# Mutating an antibody Fv against a HigA-family antidote protein

The target is a bacterial addiction module antidote protein of the HigA family: MPNNSMRPIHAGEILREEFLKPLGLSVATLAEFLGIVPDHVHDIISGRCGIIADTALRLAQYFGNSPRFWLELQNTYERQLTKTAHFK

The starting binder is an antibody Fv: VH: QVHLQQSGAELLRPGTSVKMSCKASGYYIIYLNLGWTKQRPGHGLEWIGDIYASENKINYNEKFKGKATLTADKSSSTAYMQFSSLTSEDSAIYYCARLLLFMLVGVILIYWGQGTSVTVSS VL: DIILTQDELSNPVTSGESVSISCRSSKSVPKHKGNYILNWFLQRPGQSPQLLIYLGSKRASGVSDRFSGSGSGTDFTLEISRVKAEDVGVYYCQQSSPNGVTFGGGTKLEIK

The two are predicted to dock like this:
């Protein structure tokens, strides 16, 4: 059985590690594609802010995943943080 | 680093079926967003189709409709391709490759499994 | 279907030389936000293909700056500077469009 104690993973970490890093795609280039400022992309991939609906829509136009995919990644992360706090 | 581990070589008779697997070493559904290709000796690479498991979408090259069936099992982190009605033309190396889309149509195959060799003898 | 044609190299290449590999498309390759959907792969002997260049000119992670992609419309080029022994293999171009995904026939690079 898989270990259920895996740490919560922010959607921005998935964006960084599974999309940007394998392609060698820079923050600046992604920000240009999305039409948002580079600081916002930095905040997302560092985990300082979440992926909200507007950003999910823009990402969906580039990576072929629905906005729901990105929002569900973010929601799963937030639920896991709440679940951890609930048990404390 | 996520890896794609494909099933071992197959030796099969004409008219039979084969089901080959592609296992991702990680658990996120995006690791099952895959393109499948065929490589016959001396013929280069040929596109079979893709499974975009995160969106429950499957697309086939028209040439392989009815021949190939793509599936994925999220719980085992494994995708499958089944070929039916095998002929000698199906003898090839088959690859799965992690697929990223650009602007919904731009297929980018960022890393590939090691391949499954299929030999159809007659 | 979009047919991609790759020419053979006429001679093995001397180590340290530069080489150009061409890919010609039967129709204009799709362009989205300034990027042609045209990718390049290297398949070394006995290995799986490796992504080198995506979206016409962008190098994939870990790919040497000796590799560069260029071109537009129907004509695309992969340039390899200071060719090394590890560059031996077959180079494939690949496009995707609403009509489907196709690969070029491959260009074999050999070193004499």
């Amino acid at each position: 059985m898989p270990n259920n104690s895996m740490r919560p993973i922010h959607a921005g970490e998935i964006l960084r590690e599974e999309f940007l890093k394998p392609l060698g795609l820079s923050v600046a280039t992604l920000a240009e594609f999305l039409g948002i400022v580079p600081d916002h992309v930095h905040d997302i991939i560092s985990g300082r802010c979440g992926i909200i609906a507007d950003t999910a829509l823009r990402l969906a136009q580039y990576f072929g995943n629905s906005p729901r995919f990105w929002l569900e990644l973010q929601n799963t992360y937030e639920r896991q943080l709440t679940k951890t706090a609930h048990f404390k | 680093q996520v890896h794609l581990q494909q099933s071992g070589a197959e030796l099969l008779r004409p008219g039979t079926s084969v089901k080959m697997s592609c296992k991702a070493s990680g658990y996120y559904i995006i690791y099952l967003n895959l393109g499948w290709t065929k490589q016959r000796p001396g013929h280069g690479l040929e596109w079979i189709g893709d499974i975009y498991a995160s969106e429950n979408k499957i697309n086939y090259n028209e040439k392989f409709k009815g021949k190939a069936t793509l599936t994925a099992d999220k719980s085992s982190s494994t995708a499958y391709m089944q070929f039916s009605s095998l002929t000698s033309e199906d003898s090839a190396i088959y690859y799965c490759a992690r697929l990223l889309l650009f602007m919904l149509v731009g297929v980018i195959l960022i890393y590939w499994g090691q391949g499954t060799s299929v030999t159809v003898s007659s | 279907d979009i047919i991609l044609t790759q020419d053979e190299l006429s001679n093995p290449v001397t180590s340290g030389e530069s080489v150009s590999i061409s890919c010609r498309s039967s129709k204009s390759v799709p362009k989205h936000k300034g990027n042609y959907i045209l990718n390049w792969f290297l398949q070394r002997p006995g290995q799986s293909p490796q992504l080198l260049i995506y979206l016409g000119s962008k190098r994939a992670s870990g790919v040497s700056d000796r590799f560069s992609g260029s071109g537009s419309g129907t004509d695309f080029t992969l340039e390899i500077s200071r060719v090394k022994a590890e560059d031996v293999g077959v180079y494939y171009c690949q496009q995707s469009s609403p009509n489907g995904v196709t690969f070029g026939g491959g260009t074999k690079l050999e070193i004499k």

The site is largely helical. On the target, I14, F19, P22, L23, F33, Y62, F63 and F69 offer hydrophobic and aromatic surface, E18 offers a negative charge, and the G64–N65–S66 loop offers hydrogen-bonding groups. The heavy-chain CDRs make most of the starting contacts, while the light chain meets target K21 to L23 and F33.

Residues are numbered sequentially along each chain, not by an antibody convention. Every structure, and every gain, loss or tie described here, is computed rather than measured. Each variant is built on the running best, initially the starting Fv, and compared with it.

## Light-chain N35→L and S61→D

This variant is predicted to be affinity-preserving. Light-chain L35 rests against target F33, as the asparagine does. In CDR-L2, D61 gives up serine's hydrogen bond to the target K21 backbone but lies against K21 and P22, so that bond appears dispensable. Neither mutation is kept.

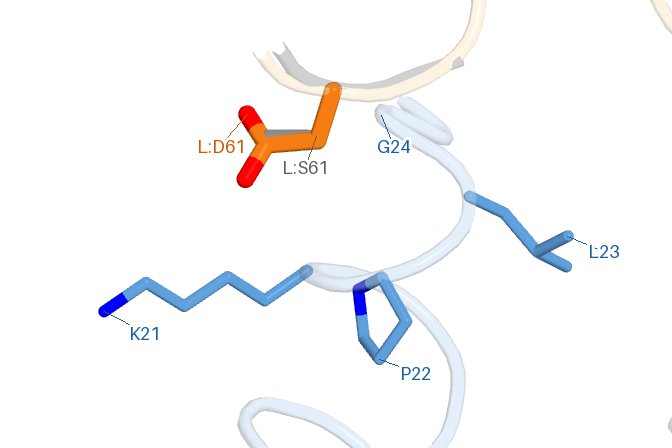
Light-chain S61→D beside target K21 to G24, with the old side chain gray, the new one orange and the target blue. In every panel, a dashed line is a polar contact in that particular model; the text follows the consensus of the predictions, so the two can differ.

## Heavy-chain Y52→H and M103→I

Carrying these mutations, the binder is predicted to be about as strong as the running best. H52 loses tyrosine's hydrogen bonds to target F63 and N65, and I103 loses the backbone bonds to target Q61 and Y62. The Fv settles differently, bringing light-chain H32 against target Y62, but the contacts do not fully explain the tie. The running best stands.

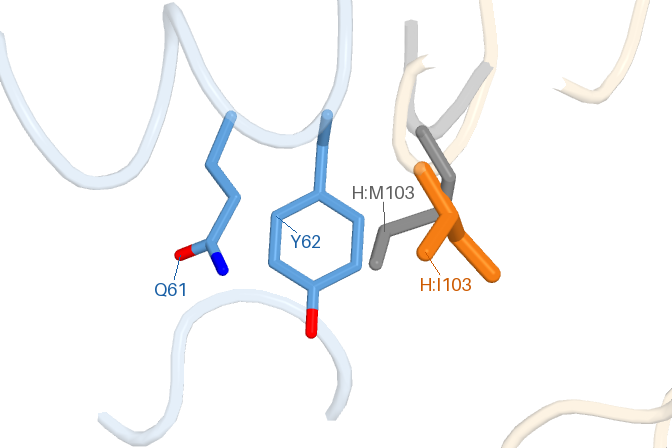
Heavy-chain M103→I with target Q61 and Y62.

## Heavy-chain R98→K and F102→Y

For this variant, the modelled association is disfavored relative to the running best. In CDR-H3, R98 forms a salt bridge and a backbone hydrogen bond with target E18. Lysine, shorter and with fewer hydrogen-bond donors, keeps neither, and heavy-chain I30 and Y31 also lose contacts with E18. Y102 still meets target Y62. The loosening around E18 may be the cost, though neither mutation is isolated. Both are dropped.

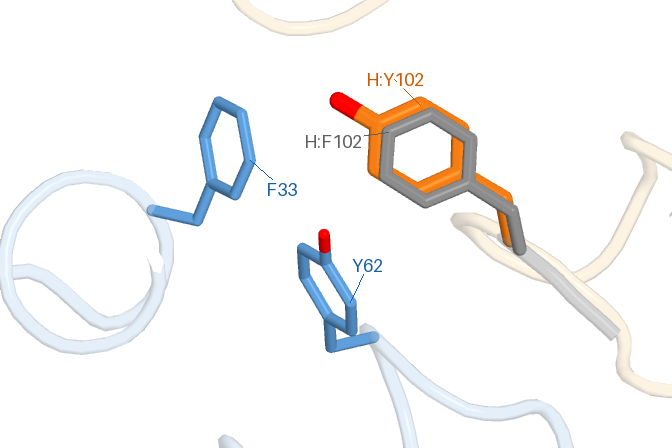
Heavy-chain F102→Y with target F33 and Y62.

## Heavy-chain R98→K and L104→T

This pair is computed to preserve affinity. K98 only grazes target E18, while T104 replaces leucine's contact with target G64 by a hydrogen bond to its backbone. The binder repositions, and heavy-chain F102 gains a backbone bond to target F63. Losing the salt bridge is therefore not always costly, perhaps because CDR-H3 can compensate. Neither mutation is kept.

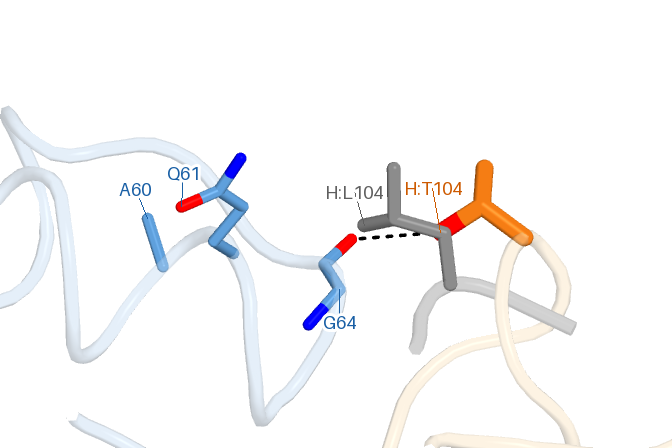
Heavy-chain L104→T with target A60, Q61 and G64.

## Heavy-chain L101→K and M103→L

With these mutations, the Fv is predicted to be a stronger binder than the running best. L103 keeps methionine's contact and backbone bond with target Y62, loses the bond to Q61, and now also reaches target F33. K101, like the leucine before it, hardly engages the target. A branched hydrophobe bridging two aromatic rings is a plausible source of the gain, although the credit belongs to the pair. Both are carried forward.

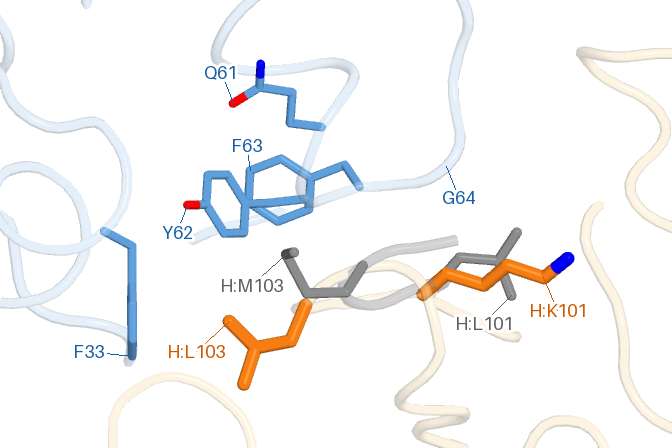
Heavy-chain M103→L and L101→K with target F33 and Q61 to G64.

## Heavy-chain E55→Q and L100→N

Here the predicted association is strongly disfavored. In CDR-H2, Q55 loses glutamate's hydrogen bonds to target S66. N100 bonds to the target E18 backbone but abandons leucine's contacts with F19 and L23. The Fv moves, and heavy-chain I30 comes away from the target. A polar amide probably suits this hydrophobic patch poorly, and the uncharged Q55 may add to the loss. Both are dropped.

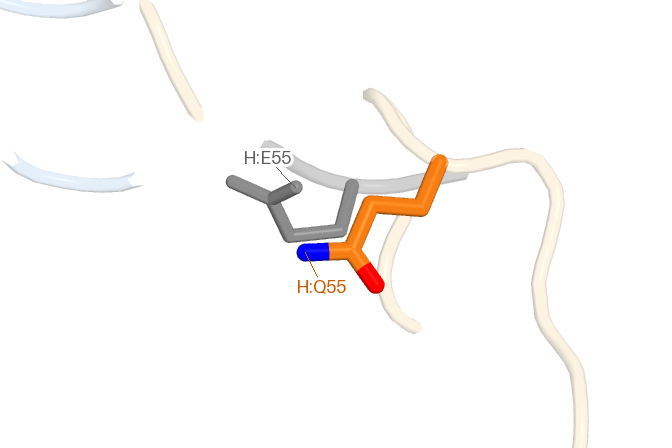
Heavy-chain E55→Q, with the old binder laid onto the new pose and no target residue near enough to draw.

## Heavy-chain I29→D and S54→T

This variant is modelled as affinity-preserving. In CDR-H1, I29 only brushes target F69, so little is lost when D29 makes no lasting contact. T54 retains a hydroxyl and, like serine, bonds to target N65 and touches F69. The running best is unchanged.

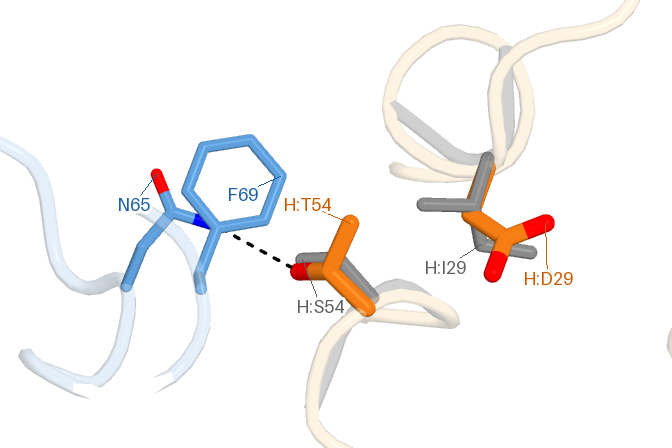
Heavy-chain S54→T and I29→D with target N65 and F69.

## Heavy-chain I29→M and L104→N

The binder carrying this pair is expected to be no different in strength. M29 stays clear of the target. N104 loses leucine's backbone bond to target Y62, but heavy-chain F102 forms one instead, suggesting that neighbors in this loop can trade roles. Neither mutation is kept.

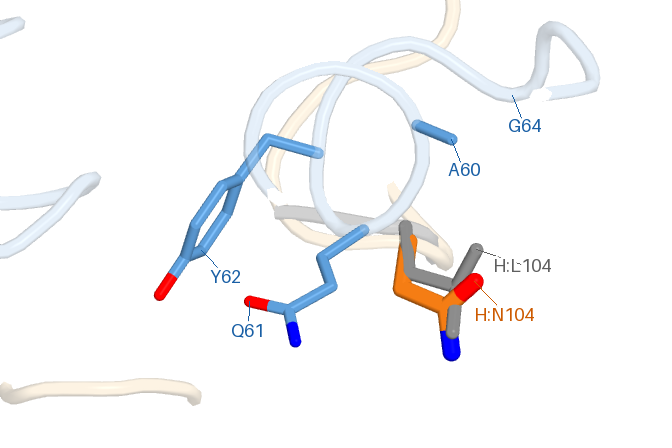
Heavy-chain L104→N with target A60, Q61, Y62 and G64.

## Heavy-chain I30→V and S54→N

Computed association is less favorable than for the running best. V30, one carbon smaller, loses isoleucine's contacts with target E18, F19 and F69. N54 loses serine's hold on target N65 and F69, which threonine retains. As the binder reorients, heavy-chain Y31 also releases E18. Either mutation could be responsible, and both are dropped.

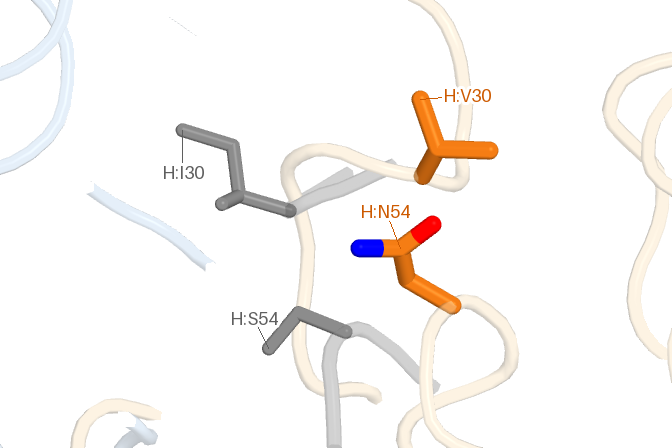
Heavy-chain I30→V and S54→N, with the old binder laid onto the new pose and no target residue within drawing range.

## Heavy-chain L104→G and light-chain K33→R

This variant is predicted to be affinity-enhancing. G104 loses the backbone bond to target Y62, and light-chain R33 exchanges lysine's hydrogen bonds to target F33 and Y62 for contact with F33. The gains appear nearby: heavy-chain L100 reaches target F63, while heavy-chain K101 and L103 form backbone bonds to F63 and Q61, respectively. Glycine's flexibility may let CDR-H3 lie more closely along the target, but its effect is not separated from arginine's. Both are carried forward.

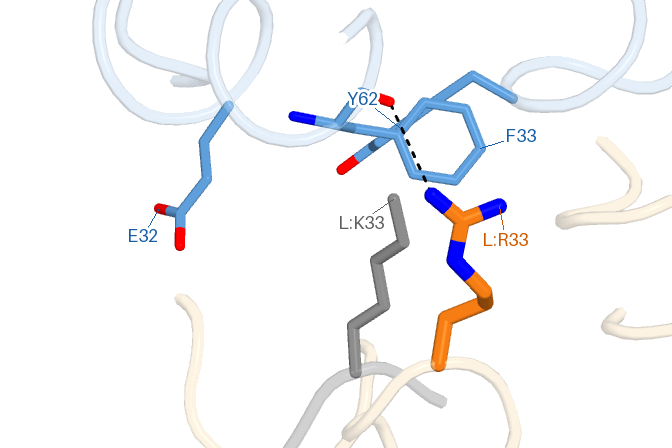
Light-chain K33→R with target E32, F33 and Y62.

## Heavy-chain N33→W and L100→I

Carrying these mutations, the Fv is modelled as a stronger binder. Heavy-chain N33 has no persistent contact, whereas the larger W33 reaches the target G64 backbone with a hydrogen bond. I100 stays against target F19 and F63 but leaves L23. CDR-H1 also rearranges, with Y27 meeting target M6 and Y31 moving from target E18 to M1. The pair seems to extend the interface while keeping position 100 hydrophobic, and it becomes the running best.

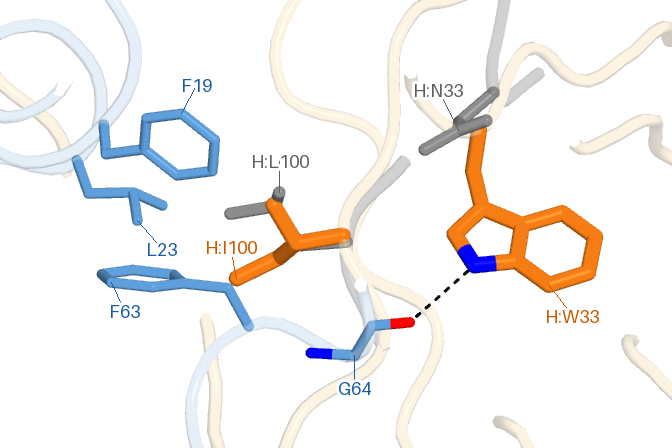
Heavy-chain L100→I and N33→W with target F19, L23, F63 and G64.

## Heavy-chain Y31→M and light-chain R33→V

The predicted association is on par with the running best. Heavy-chain M31 keeps tyrosine's contact with target F69 but loses target M1, and light-chain V33 no longer reaches target F33. The tie suggests that neither lost contact is essential. Neither mutation is kept.

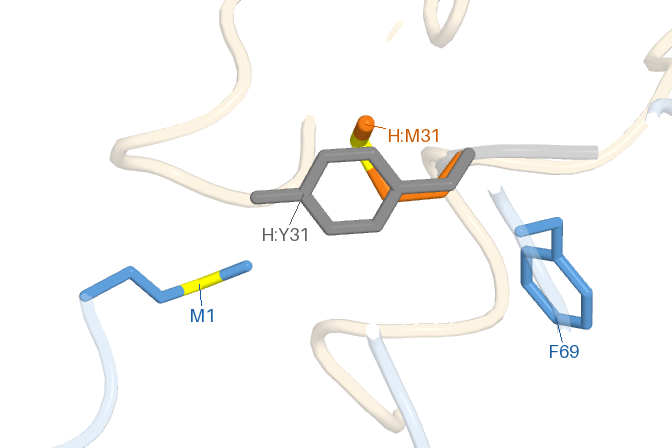
Heavy-chain Y31→M with target M1 and F69.

## Heavy-chain S54→Q and R98→Q

This pair is computed to lower affinity sharply. By now S54 only skims target R68, and Q54 makes no lasting contact. Q98 loses arginine's bond to the target E18 backbone and its contact with F19, and CDR-H1 releases target M1 and M6. Since lysine at 98 is tolerated in one pairing, removing the positive charge near E18 may matter, though Q54 could also contribute. Both are dropped.

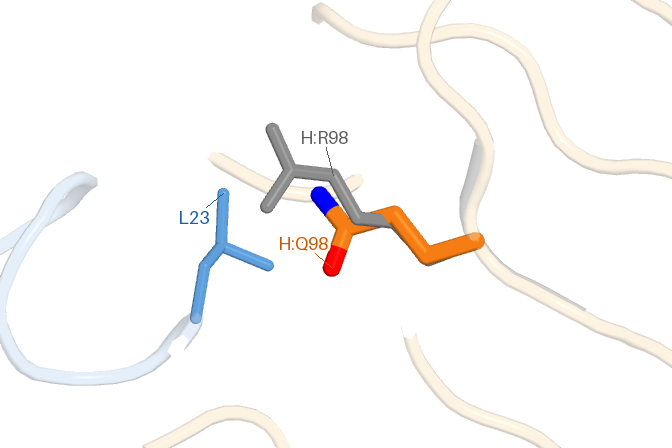
Heavy-chain R98→Q near target L23, with the old binder laid onto the new pose.

## Heavy-chain I110→L and light-chain S61→P

This binder is expected to match the running best in strength. Heavy-chain L110 covers target P22 and L23, just as isoleucine does. Light-chain P61, which has no donor group, loses serine's hydrogen bonds to target K21 and P22 but nestles against P22, L23 and G24. Close nonpolar contact seems sufficient here. The running best stands.

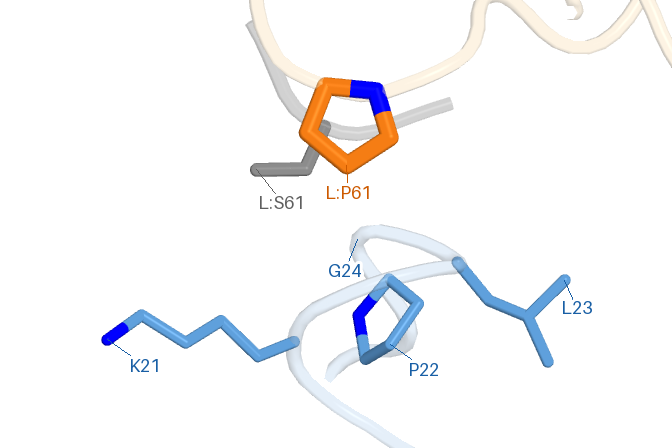
Light-chain S61→P with target K21 to G24.

## Heavy-chain I29→F and Y52→Q

For this variant, association is predicted to be disfavored. F29 loses the contact that I29 now makes with target E18, and Q52 loses tyrosine's contact with target N65 and hydrogen bonds to S66. Heavy-chain L32 also leaves target F19. Histidine at 52 is tolerated in an earlier background, so the cause could be the missing ring at 52 or the added bulk at 29. Both are dropped.

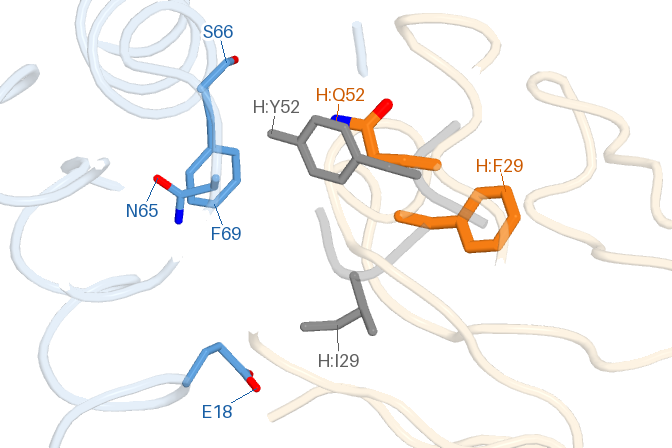
Heavy-chain Y52→Q and I29→F with target E18, N65, S66 and F69.

## Heavy-chain I29→G and light-chain S61→R

The calculation marks this variant as affinity-preserving. Heavy-chain G29 gives up isoleucine's contact with target E18, so that contact seems to matter little. Light-chain R61 loses the hydrogen bond to target K21 but lies along K21 and P22 and keeps the backbone bond to P22. Neither mutation is kept.

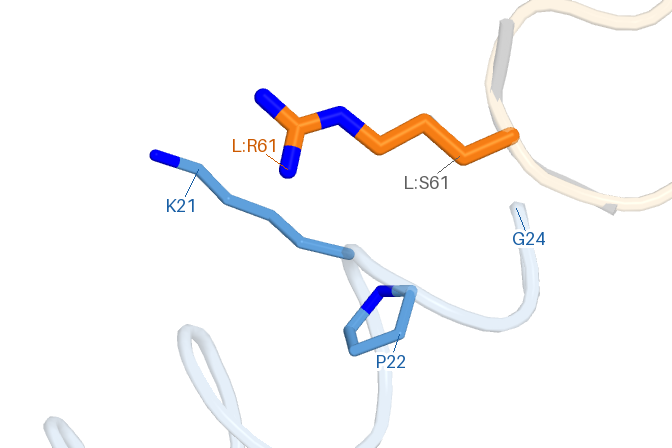
Light-chain S61→R with target K21, P22 and G24.

## Heavy-chain L32→Y and K101→Y

Carrying these mutations, the Fv is predicted to be a weaker binder. Y32 retains leucine's contacts with target F19 and F69, and Y101 retains the backbone bonds to target F63 and G64. The losses lie elsewhere, as CDR-H1 lets go of target M1, M6 and I14. The added rings may displace that loop, but the contacts do not settle the cause. Both are dropped.

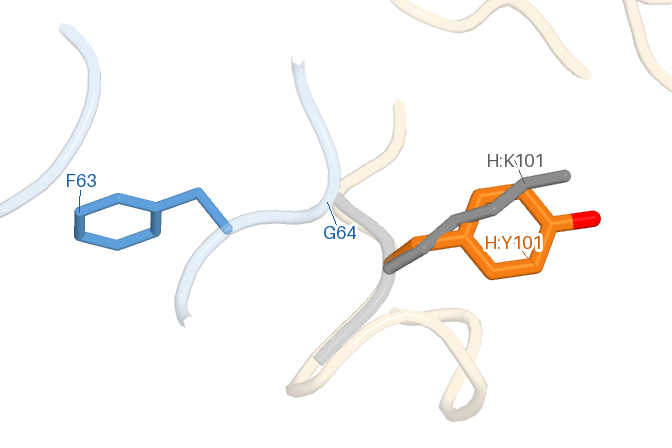
Heavy-chain K101→Y with target F63 and G64.

## The overall best design

The best design carries heavy-chain N33→W, L100→I, L101→K, M103→L and L104→G, plus light-chain K33→R. It is predicted to bind far better than the starting Fv.

Its sequence is: VH: QVHLQQSGAELLRPGTSVKMSCKASGYYIIYLWLGWTKQRPGHGLEWIGDIYASENKINYNEKFKGKATLTADKSSSTAYMQFSSLTSEDSAIYYCARLIKFLGVGVILIYWGQGTSVTVSS VL: DIILTQDELSNPVTSGESVSISCRSSKSVPKHRGNYILNWFLQRPGQSPQLLIYLGSKRASGVSDRFSGSGSGTDFTLEISRVKAEDVGVYYCQQSSPNGVTFGGGTKLEIK

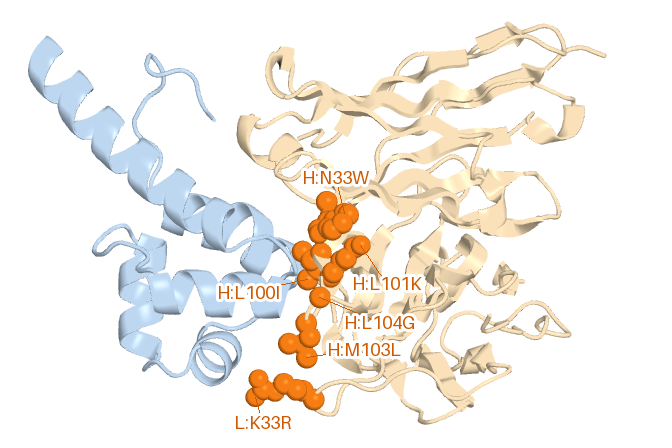
The whole final complex, with the target pale blue, the binder pale orange and the side chains that differ from the start as orange spheres.

## What this target wants from a binder

The predictions favor hydrophobic side chains over the target's nonpolar patches: heavy-chain I100 against F19 and F63, L32 against F19 and F69, F102 and L103 around Y62 and F33, and isoleucine or leucine at 110 against P22 and L23. They also favor a CDR-H3 whose backbone bonds along target Q61 to G64, as it does with K101 and a flexible G104.

Among polar contacts, the favored arrangement has heavy-chain R98 beside target E18, W33 bonding to target G64, and Y52 and E55 bonding to target S66. Heavy-chain 54 does best with a small hydroxyl side chain. Light-chain 61 is permissive, as is heavy-chain 29, with phenylalanine a possible exception.

The predictions disfavor variants with amide side chains at heavy-chain 52, 54, 55, 98 or 100, valine at 30, or tyrosines at 32 and 101 or at 102. Each of these appears alongside a second mutation, so they are cautions rather than individually established penalties.